Nanobody design against a bacterial YopX domain protein

The target was a bacterial YopX protein domain-containing protein, with the sequence: MANSENEPELILEHSIIDEYGNRVSQVIWRVPKSEDKPHGYKYSLAYIVDNERVIGYDNAEGKDDHRHYAGKVQPYEFKGIRLLTIDFMNDIYSYWEKHGEEENTKDRG

The starting nanobody, numbered sequentially along its chain, was: QVQLVESGGGLVQVGGSLRLSCVVSGSTLSGGSIGWYRQAPGKRREMVADIFSAGDTFYAGSVKGRFTISRDNAKKTSYLQMNNVKPEDTGVYYCRLDNAYDYWGQGTQVTVSS

Predicted complex (target, then binder):
């Protein structure tokens, strides 16, 4: 039996350890549209380095869509889950462009 | 319908240990992270630890190395092992299930005495 539009549906749950030993986590739910979530999605995307979220995209209850990057929080324009995941992956790539030398040097030890 | 029930709070001496439990009923844990938050009097509620369904964890810097979060999906339970507690760990500890919606428990008091 398929879920009705009034019941939440888990559409993506993906958690892996990347080549640097860090967690890439993506969780996306389809939820009933509401004032809190007018596009009908609840999501939490996180990149965890040394037990710290260094990149994040979420719209937790009572918060607008927003992006965490480089210690800053900013509004995020949601344009669908496909672009959301692409934006998240691009931030991870950009993070390692900036920090990759330090981690690679440590891993060689 | 969804309920989170914390237990295990109480008095603990500085440097001691305490284990908190959170039992979830009325929801699957799939796609959900379980977190522990705490609130001291006059302060904002702050994240302490979080654990994803795959078992990955992260912690506030103030508890890293001292606290350990775990989950047992079969029992729909999360545990927070608090070791080497400090006076600043005093507060009400809340369990949170973050899946399609945010669900909170009633809280359990932890008091660290010297």
């Amino acid at each position: 039996m398929a879920n009705s539009e009034n019941e939440p549906e888990l559409i993506l749950e993906h958690s892996i350890i990347d080549e640097y030993g860090n967690r890439v986590s993506q969780v996306i739910w389809r939820v009933p549209k509401s004032e809190d979530k007018p596009h009908g999605y609840k999501y939490s995307l996180a990149y965890i380095v040394d037990n710290e979220r260094v990149i994040g995209y979420d719209n937790a209850e009572g918060k607008d869509d927003h992006r965490h990057y480089a210690g800053k929080v900013q509004p995020y324009e949601f344009k669908g889950i496909r672009l959301l995941t692409i934006d998240f992956m691009n931030d991870i790539y950009s993070y390692w462009e900036k920090h990759g030398e330090e981690e690679n040097t440590k891993d060689r030890g | 319908q969804v309920q989170l029930v914390e237990s295990g709070g109480g008095l603990v001496q500085v440097g001691g240990s305490l284990r908190l439990s959170c039992v979830v009923s009325g929801s699957t844990l799939s796609g959900g992270s379980i977190g522990w938050y705490r609130q001291a009097p006059g302060k904002r509620r702050e994240m302490v630890a979080d654990i994803f369904s795959a078992g990955d964890t992260f912690y506030a810097g103030s508890v890293k190395g001292r606290f350990t979060i775990s989950r047992d999906n079969a029992k729909k339970t999360s545990y927070l092992q608090m070791n080497n507690v400090k006076p600043e760990d005093t507060g009400v500890y809340y369990c949170r299930l973050d899946n399609a919606y945010d669900y909170w428990g009633q809280g359990t008091q932890v008091t660290v005495s010297s």

All structures here were computer models of binder and target together, and every binding outcome was a prediction drawn from them, not a measurement.

Round 1 tried G31→N in the binder's CDR1. The starting design had no reliable pose, so the glycine had no known target partners. Predicted binding was about unchanged. The small polar amide left the pose uncertain, and the starting design remained the running best.

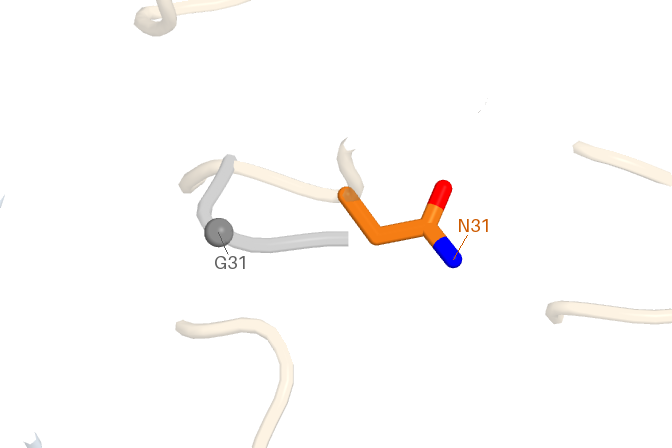
G31→N, with the old binder laid onto the new pose and no target residue near enough to draw; close-ups show the old side chain in gray, the new one in orange and target residues in blue. Dashes in these pictures mark polar contacts in a single prediction; only those that persist from model to model count as bonds in the text.

Round 2 replaced the same glycine with alanine, G31→A. The variant was expected to bind about as well as the running best. Adding a methyl group did not settle the pose.

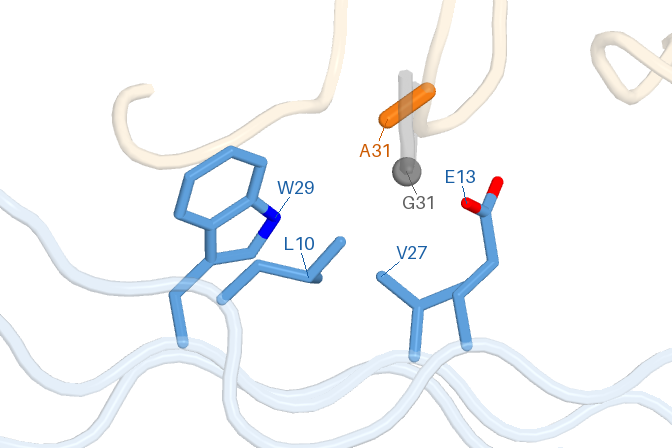
G31→A with target L10, E13, V27 and W29.

Round 3 put an aromatic ring there, G31→Y. This was predicted to diminish binding. The model remained too uncertain for contacts to explain the loss.

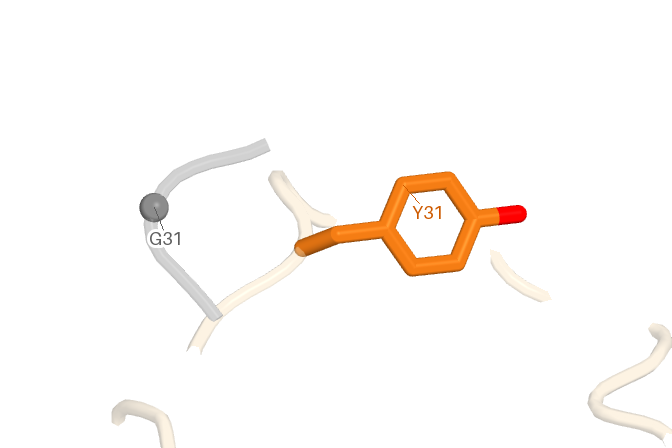
G31→Y, with the old binder laid onto the new pose and no target residue within drawing range.

Round 4 moved to CDR3 with A100→L, replacing an alanine whose partners were unknown. The result was expected to be a weaker binder. Leucine may have been too large for the position, though no dependable pose supported that inference.

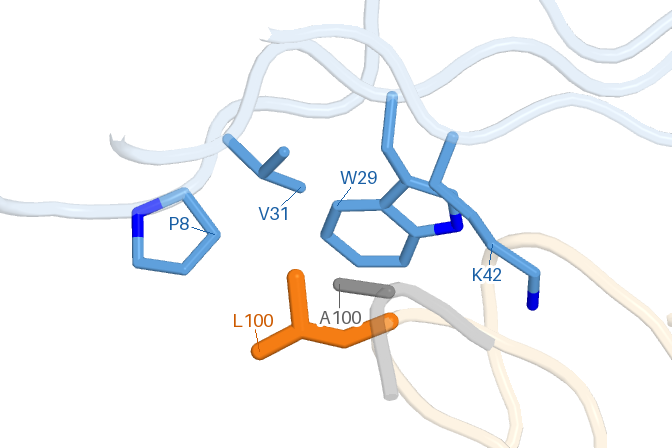
A100→L with target P8, W29, V31 and K42.

Round 5 combined A54→P + D98→V, in CDR2 and CDR3, where neither original residue had established contacts. Predicted binding stayed about level. Proline restricts the backbone and valine removed a negative charge, but their effects could not be separated and the pose stayed unresolved.

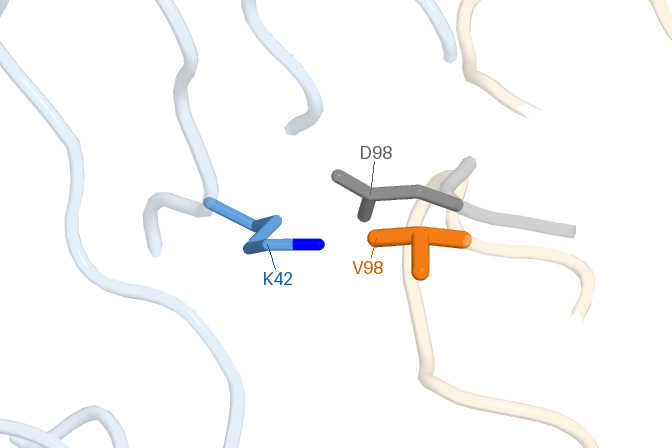
D98→V with target K42.

Round 6 tested N99→Y on a CDR3 asparagine with no known partners. The variant was predicted to bind more weakly. The ring added considerable bulk without producing a credible interface.

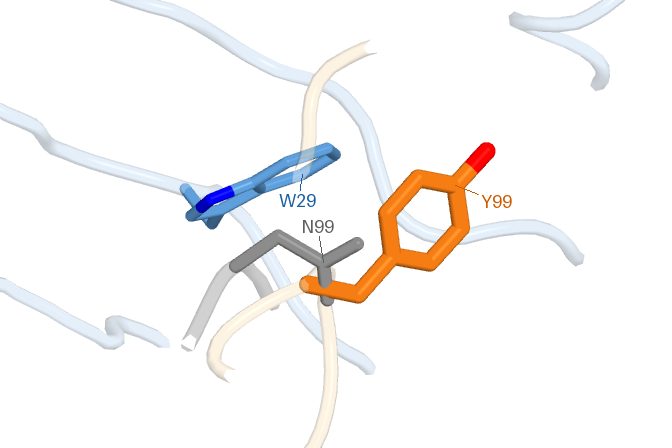
N99→Y with target W29.

Round 7 made Y59→E in CDR2, where the tyrosine's contacts were likewise undefined. Trading the ring for an acid was expected to make little difference to binding, and the binder's placement remained in doubt.

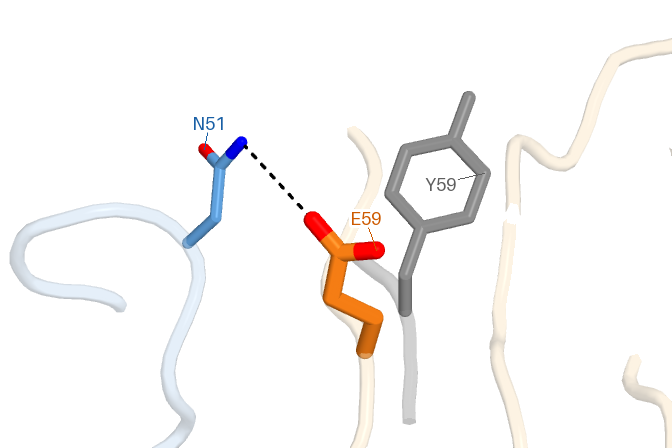
Y59→E with target N51.

Round 8 tried Y101→L, replacing a CDR3 tyrosine that could not yet be placed on the target. This was predicted to diminish binding. Leucine lacks both the flat ring and the hydroxyl, and the uncertain model could not show which mattered.

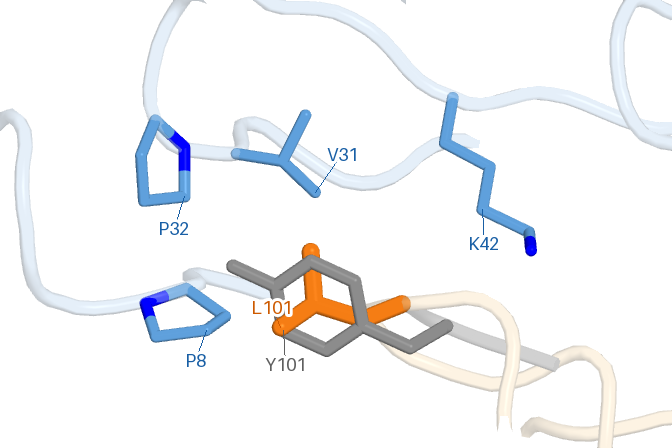
Y101→L with target P8, V31, P32 and K42.

Round 9 made A54→G, removing a CDR2 methyl group with no assigned contacts. Predicted binding was much the same. The extra backbone freedom brought no clearer pose.

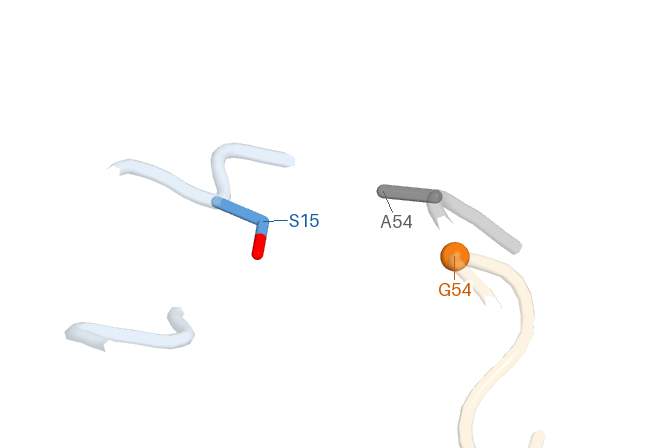
A54→G with target S15.

Round 10 tested R96→W at the base of CDR3, where the arginine had no known partner. The variant was expected to be a weaker binder. A rigid indole had replaced a flexible, charged side chain, but no trustworthy contacts accounted for the decline.

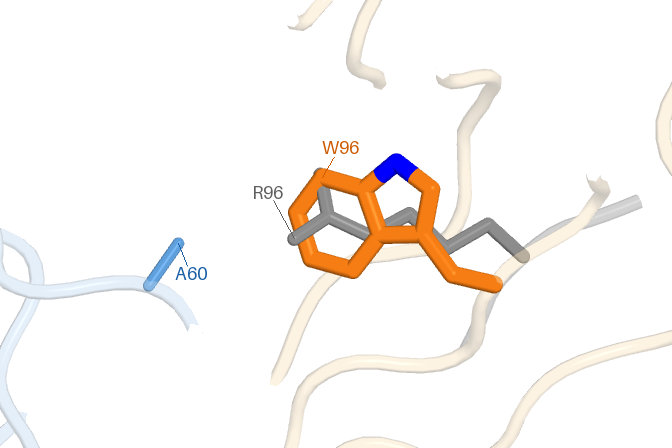
R96→W with target A60.

Round 11 returned to the CDR3 alanine, still without defined contacts, with A100→V. The design was predicted to bind more weakly, and its pose was again unclear. Together with the leucine result, this suggested little room for a branched side chain there.

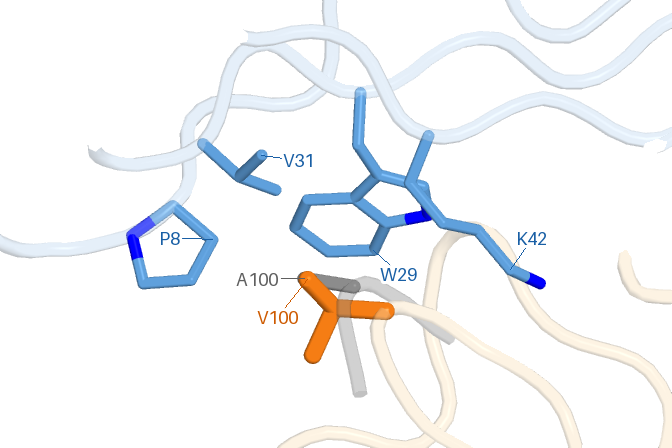
A100→V with target P8, W29, V31 and K42.

Round 12 revisited the unplaced CDR1 glycine with G31→I. Binding was expected to stay about the same, and the hydrophobic side chain did not anchor the binder.

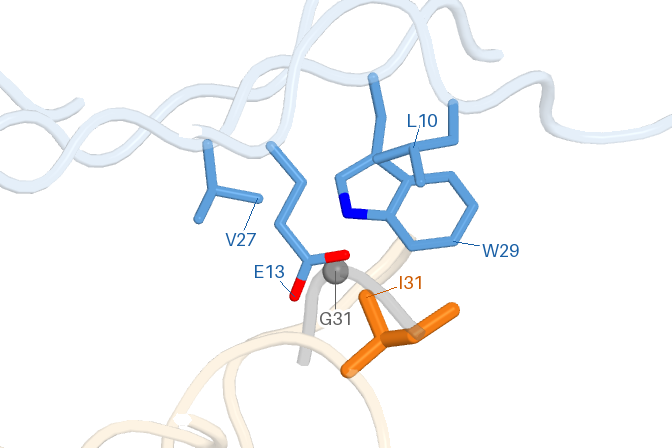
G31→I with target L10, E13, V27 and W29.

Round 13 tried the isomer at that glycine, G31→L. This was expected to be a weaker binder. Isoleucine had been tolerated, so size alone could not explain the result, and the pose was too doubtful to offer another reason.

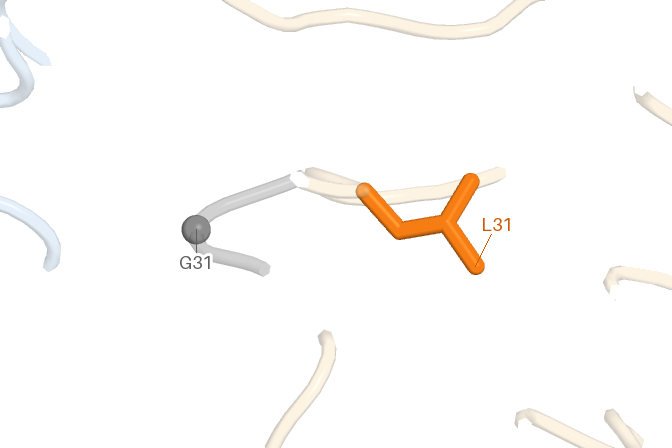
G31→L, with the old binder laid onto the new pose and no target residue close enough to appear.

Round 14 made N99→W in the starting design, where the asparagine's partners were still unknown. The replacement was predicted to diminish binding. Like tyrosine, this large aromatic residue yielded no reliable interface.

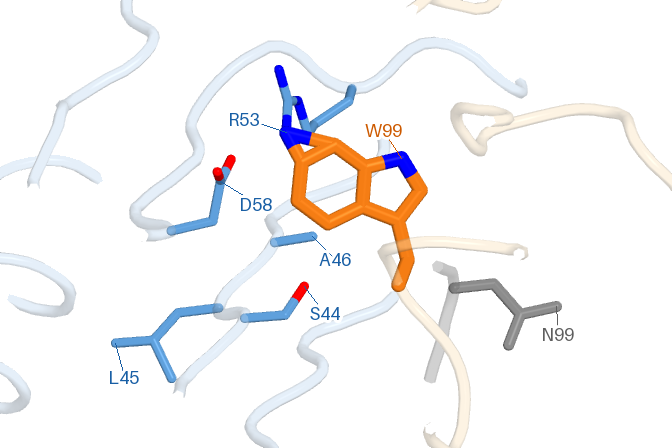
N99→W, with the old binder laid onto the new pose, and target S44, L45, A46, R53 and D58.

Round 15 replaced the same asparagine with serine, N99→S. The variant was predicted to bind more tightly and became the running best. A credible pose now emerged, with S99 resting against target W29 and its backbone hydrogen-bonding to target K42. Since both aromatic replacements had fared worse, a small side chain probably let CDR3 approach closely enough to make that bond.

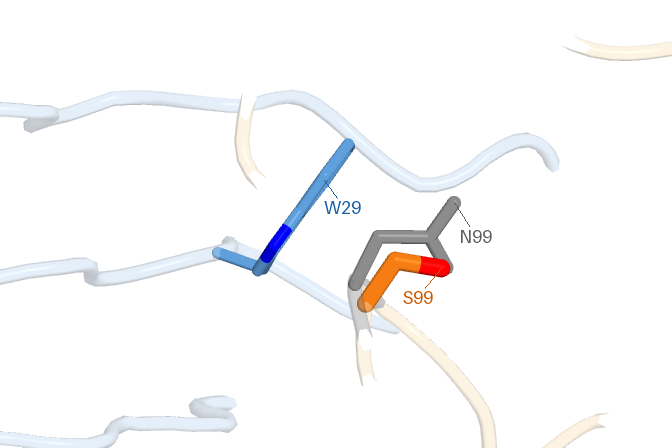
N99→S with target W29.

Round 16 made F58→Y + Y59→F in CDR2. Binder F58 had lain against target I48, while Y59 had no consistent target contact. The pair was predicted to boost binding greatly, and both replacements entered the running best. Y58 now reached target E52 and R53 as well as I48, and F59 formed a main-chain hydrogen bond with the backbone of target N51. Elsewhere, binder F52 met target V27, binder D56 hydrogen-bonded to target S25, and framework K64 bonded to the backbone of target D50. Tyrosine plausibly suited position 58 because its ring could cover the isoleucine while its hydroxyl tolerated charged neighbors. Neither replacement was tested alone, however, so the gain belonged to the pair.

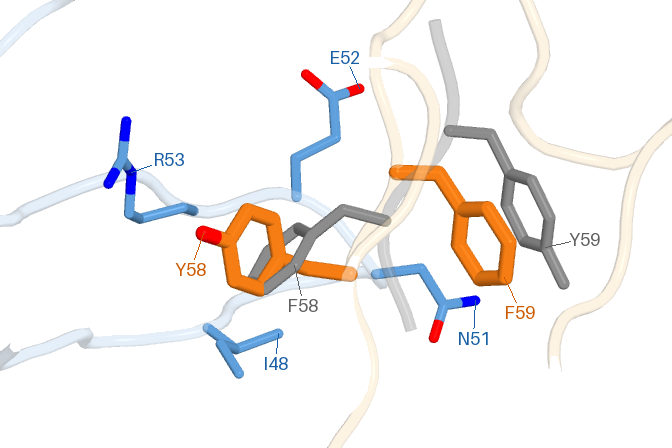
F58→Y + Y59→F with target I48, N51, E52 and R53.

Round 17 combined S30→V + Y58→H. Binder S30 in CDR1 had only grazed target W29, whereas Y58 had been seated against target I48, E52 and R53. The result was expected to be a much weaker binder, and the running best stood. V30 still just brushed W29, but H58 kept only a faint contact with R53, and binder F52 lost its packing against target S25, V27 and A46. The smaller, more polar histidine ring may have failed to hold CDR2 against the target's strands, although a contribution from the valine could not be excluded.

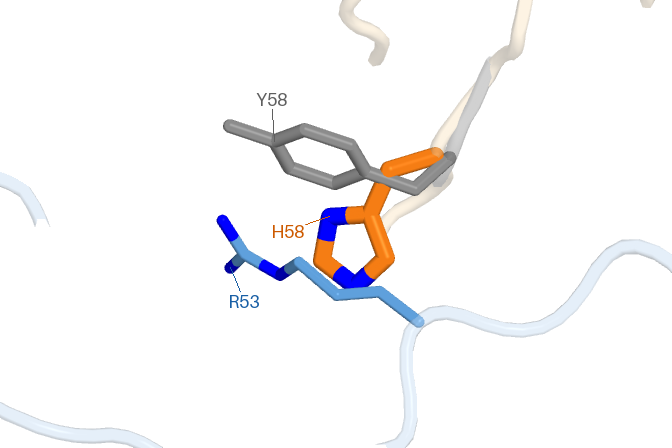
Y58→H, with the old binder laid onto the new pose, and target R53.

Round 18 tested T57→A on a CDR2 threonine that had made only glancing contact with target I48. The design was predicted to bind more tightly and became the running best. A57 lightly touched target I48 and N51. In CDR3, binder R96 no longer sat near the like charge of target K42, but binder D102 also lost its salt bridge to that lysine. These mixed changes did not clearly explain the gain, though a smaller side chain may have helped CDR2 settle.

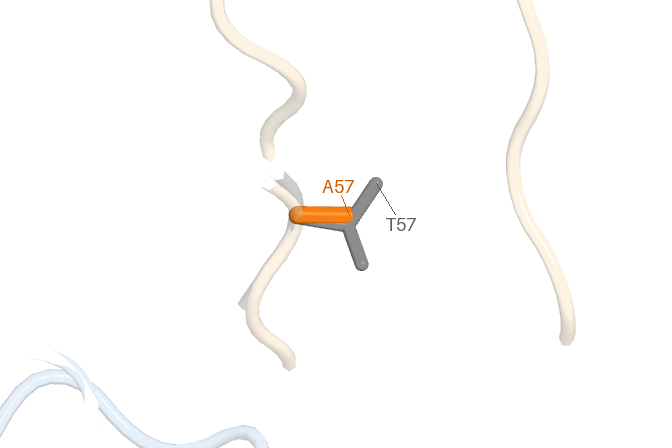
T57→A, with no target residue near enough to be drawn.

Round 19 made D98→N in CDR3, where the aspartate had formed a salt bridge with target K42. This was predicted to boost binding, and the replacement was kept. N98 hydrogen-bonded to both K42 and target S44. The backbone of binder G31 also gained a hydrogen bond to target E13, binder F52 extended its packing to S44, and binder D56 closed against target S25. An amide can both donate and accept hydrogen bonds, and it may have been easier to bury than a charged carboxylate, making up for the lost salt bridge.

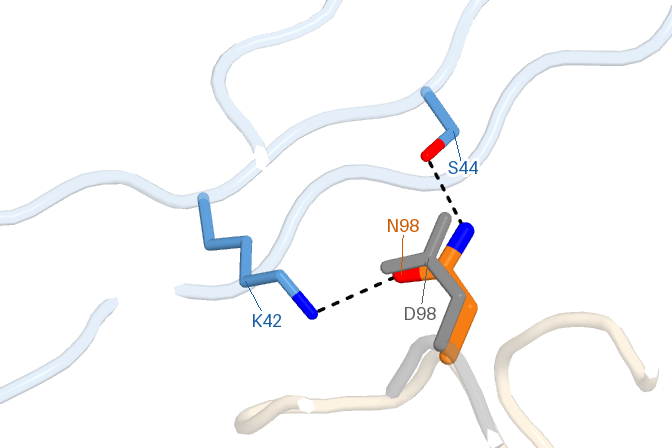
D98→N with target K42 and S44.

The best design overall carried T57→A + F58→Y + Y59→F + D98→N + N99→S. It had a well-defined modeled interface and was expected to be a far stronger binder than the start. Its sequence was: QVQLVESGGGLVQVGGSLRLSCVVSGSTLSGGSIGWYRQAPGKRREMVADIFSAGDAYFAGSVKGRFTISRDNAKKTSYLQMNNVKPEDTGVYYCRLNSAYDYWGQGTQVTVSS

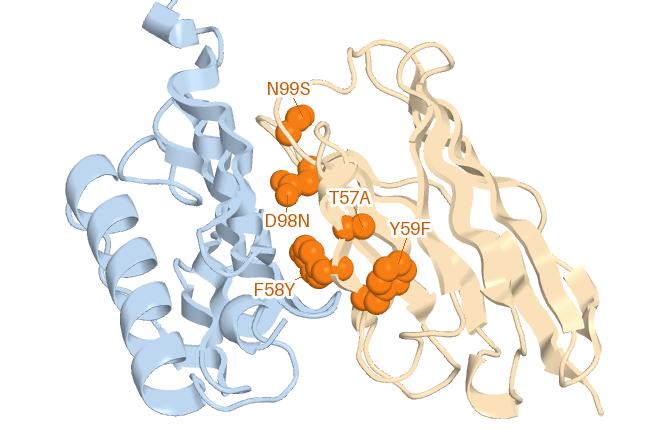
The whole final complex, with the target in pale blue, the binder in pale orange and the side chains that differ from the start as orange spheres.

The predictions favored a binder that covered the target's strands with aromatic CDR2 residues and surrounded them with polar contacts. Binder F52 lay across target S25, V27, S44 and A46, and Y58 covered target I48, E52 and R53. Around them, binder S53 hydrogen-bonded to target E13, and the acidic D56 paired with target R23 while bonding to S15 and S25. Binder F59 held target N51 through backbone bonding and packing, and the basic framework residue K64 formed salt bridges with target D50 and E52. Alanine was preferred to threonine at binder position 57.

In CDR3, the predictions favored compact residues near target K42 and W29: a neutral amide at 98, serine at 99 and alanine at 100, which rested against target P8 and W29. Binder Y101 packed against target P8 and E61, and its backbone bonded to K42, as did that of S99. The final model again showed binder D102 paired with K42 and R96 near that lysine, so the like-charge encounter remained, along with another between D102 and target E61. In CDR1, G31 bonded to target E13 and W29 through its backbone, and no side chain tried there helped.

The predictions disfavored large aromatics at binder position 99, valine or leucine at 100, leucine at 101, tryptophan at 96, and tyrosine or leucine at 31, although all of these were tested before a reliable pose existed. The large predicted loss came from histidine at 58 together with valine at 30.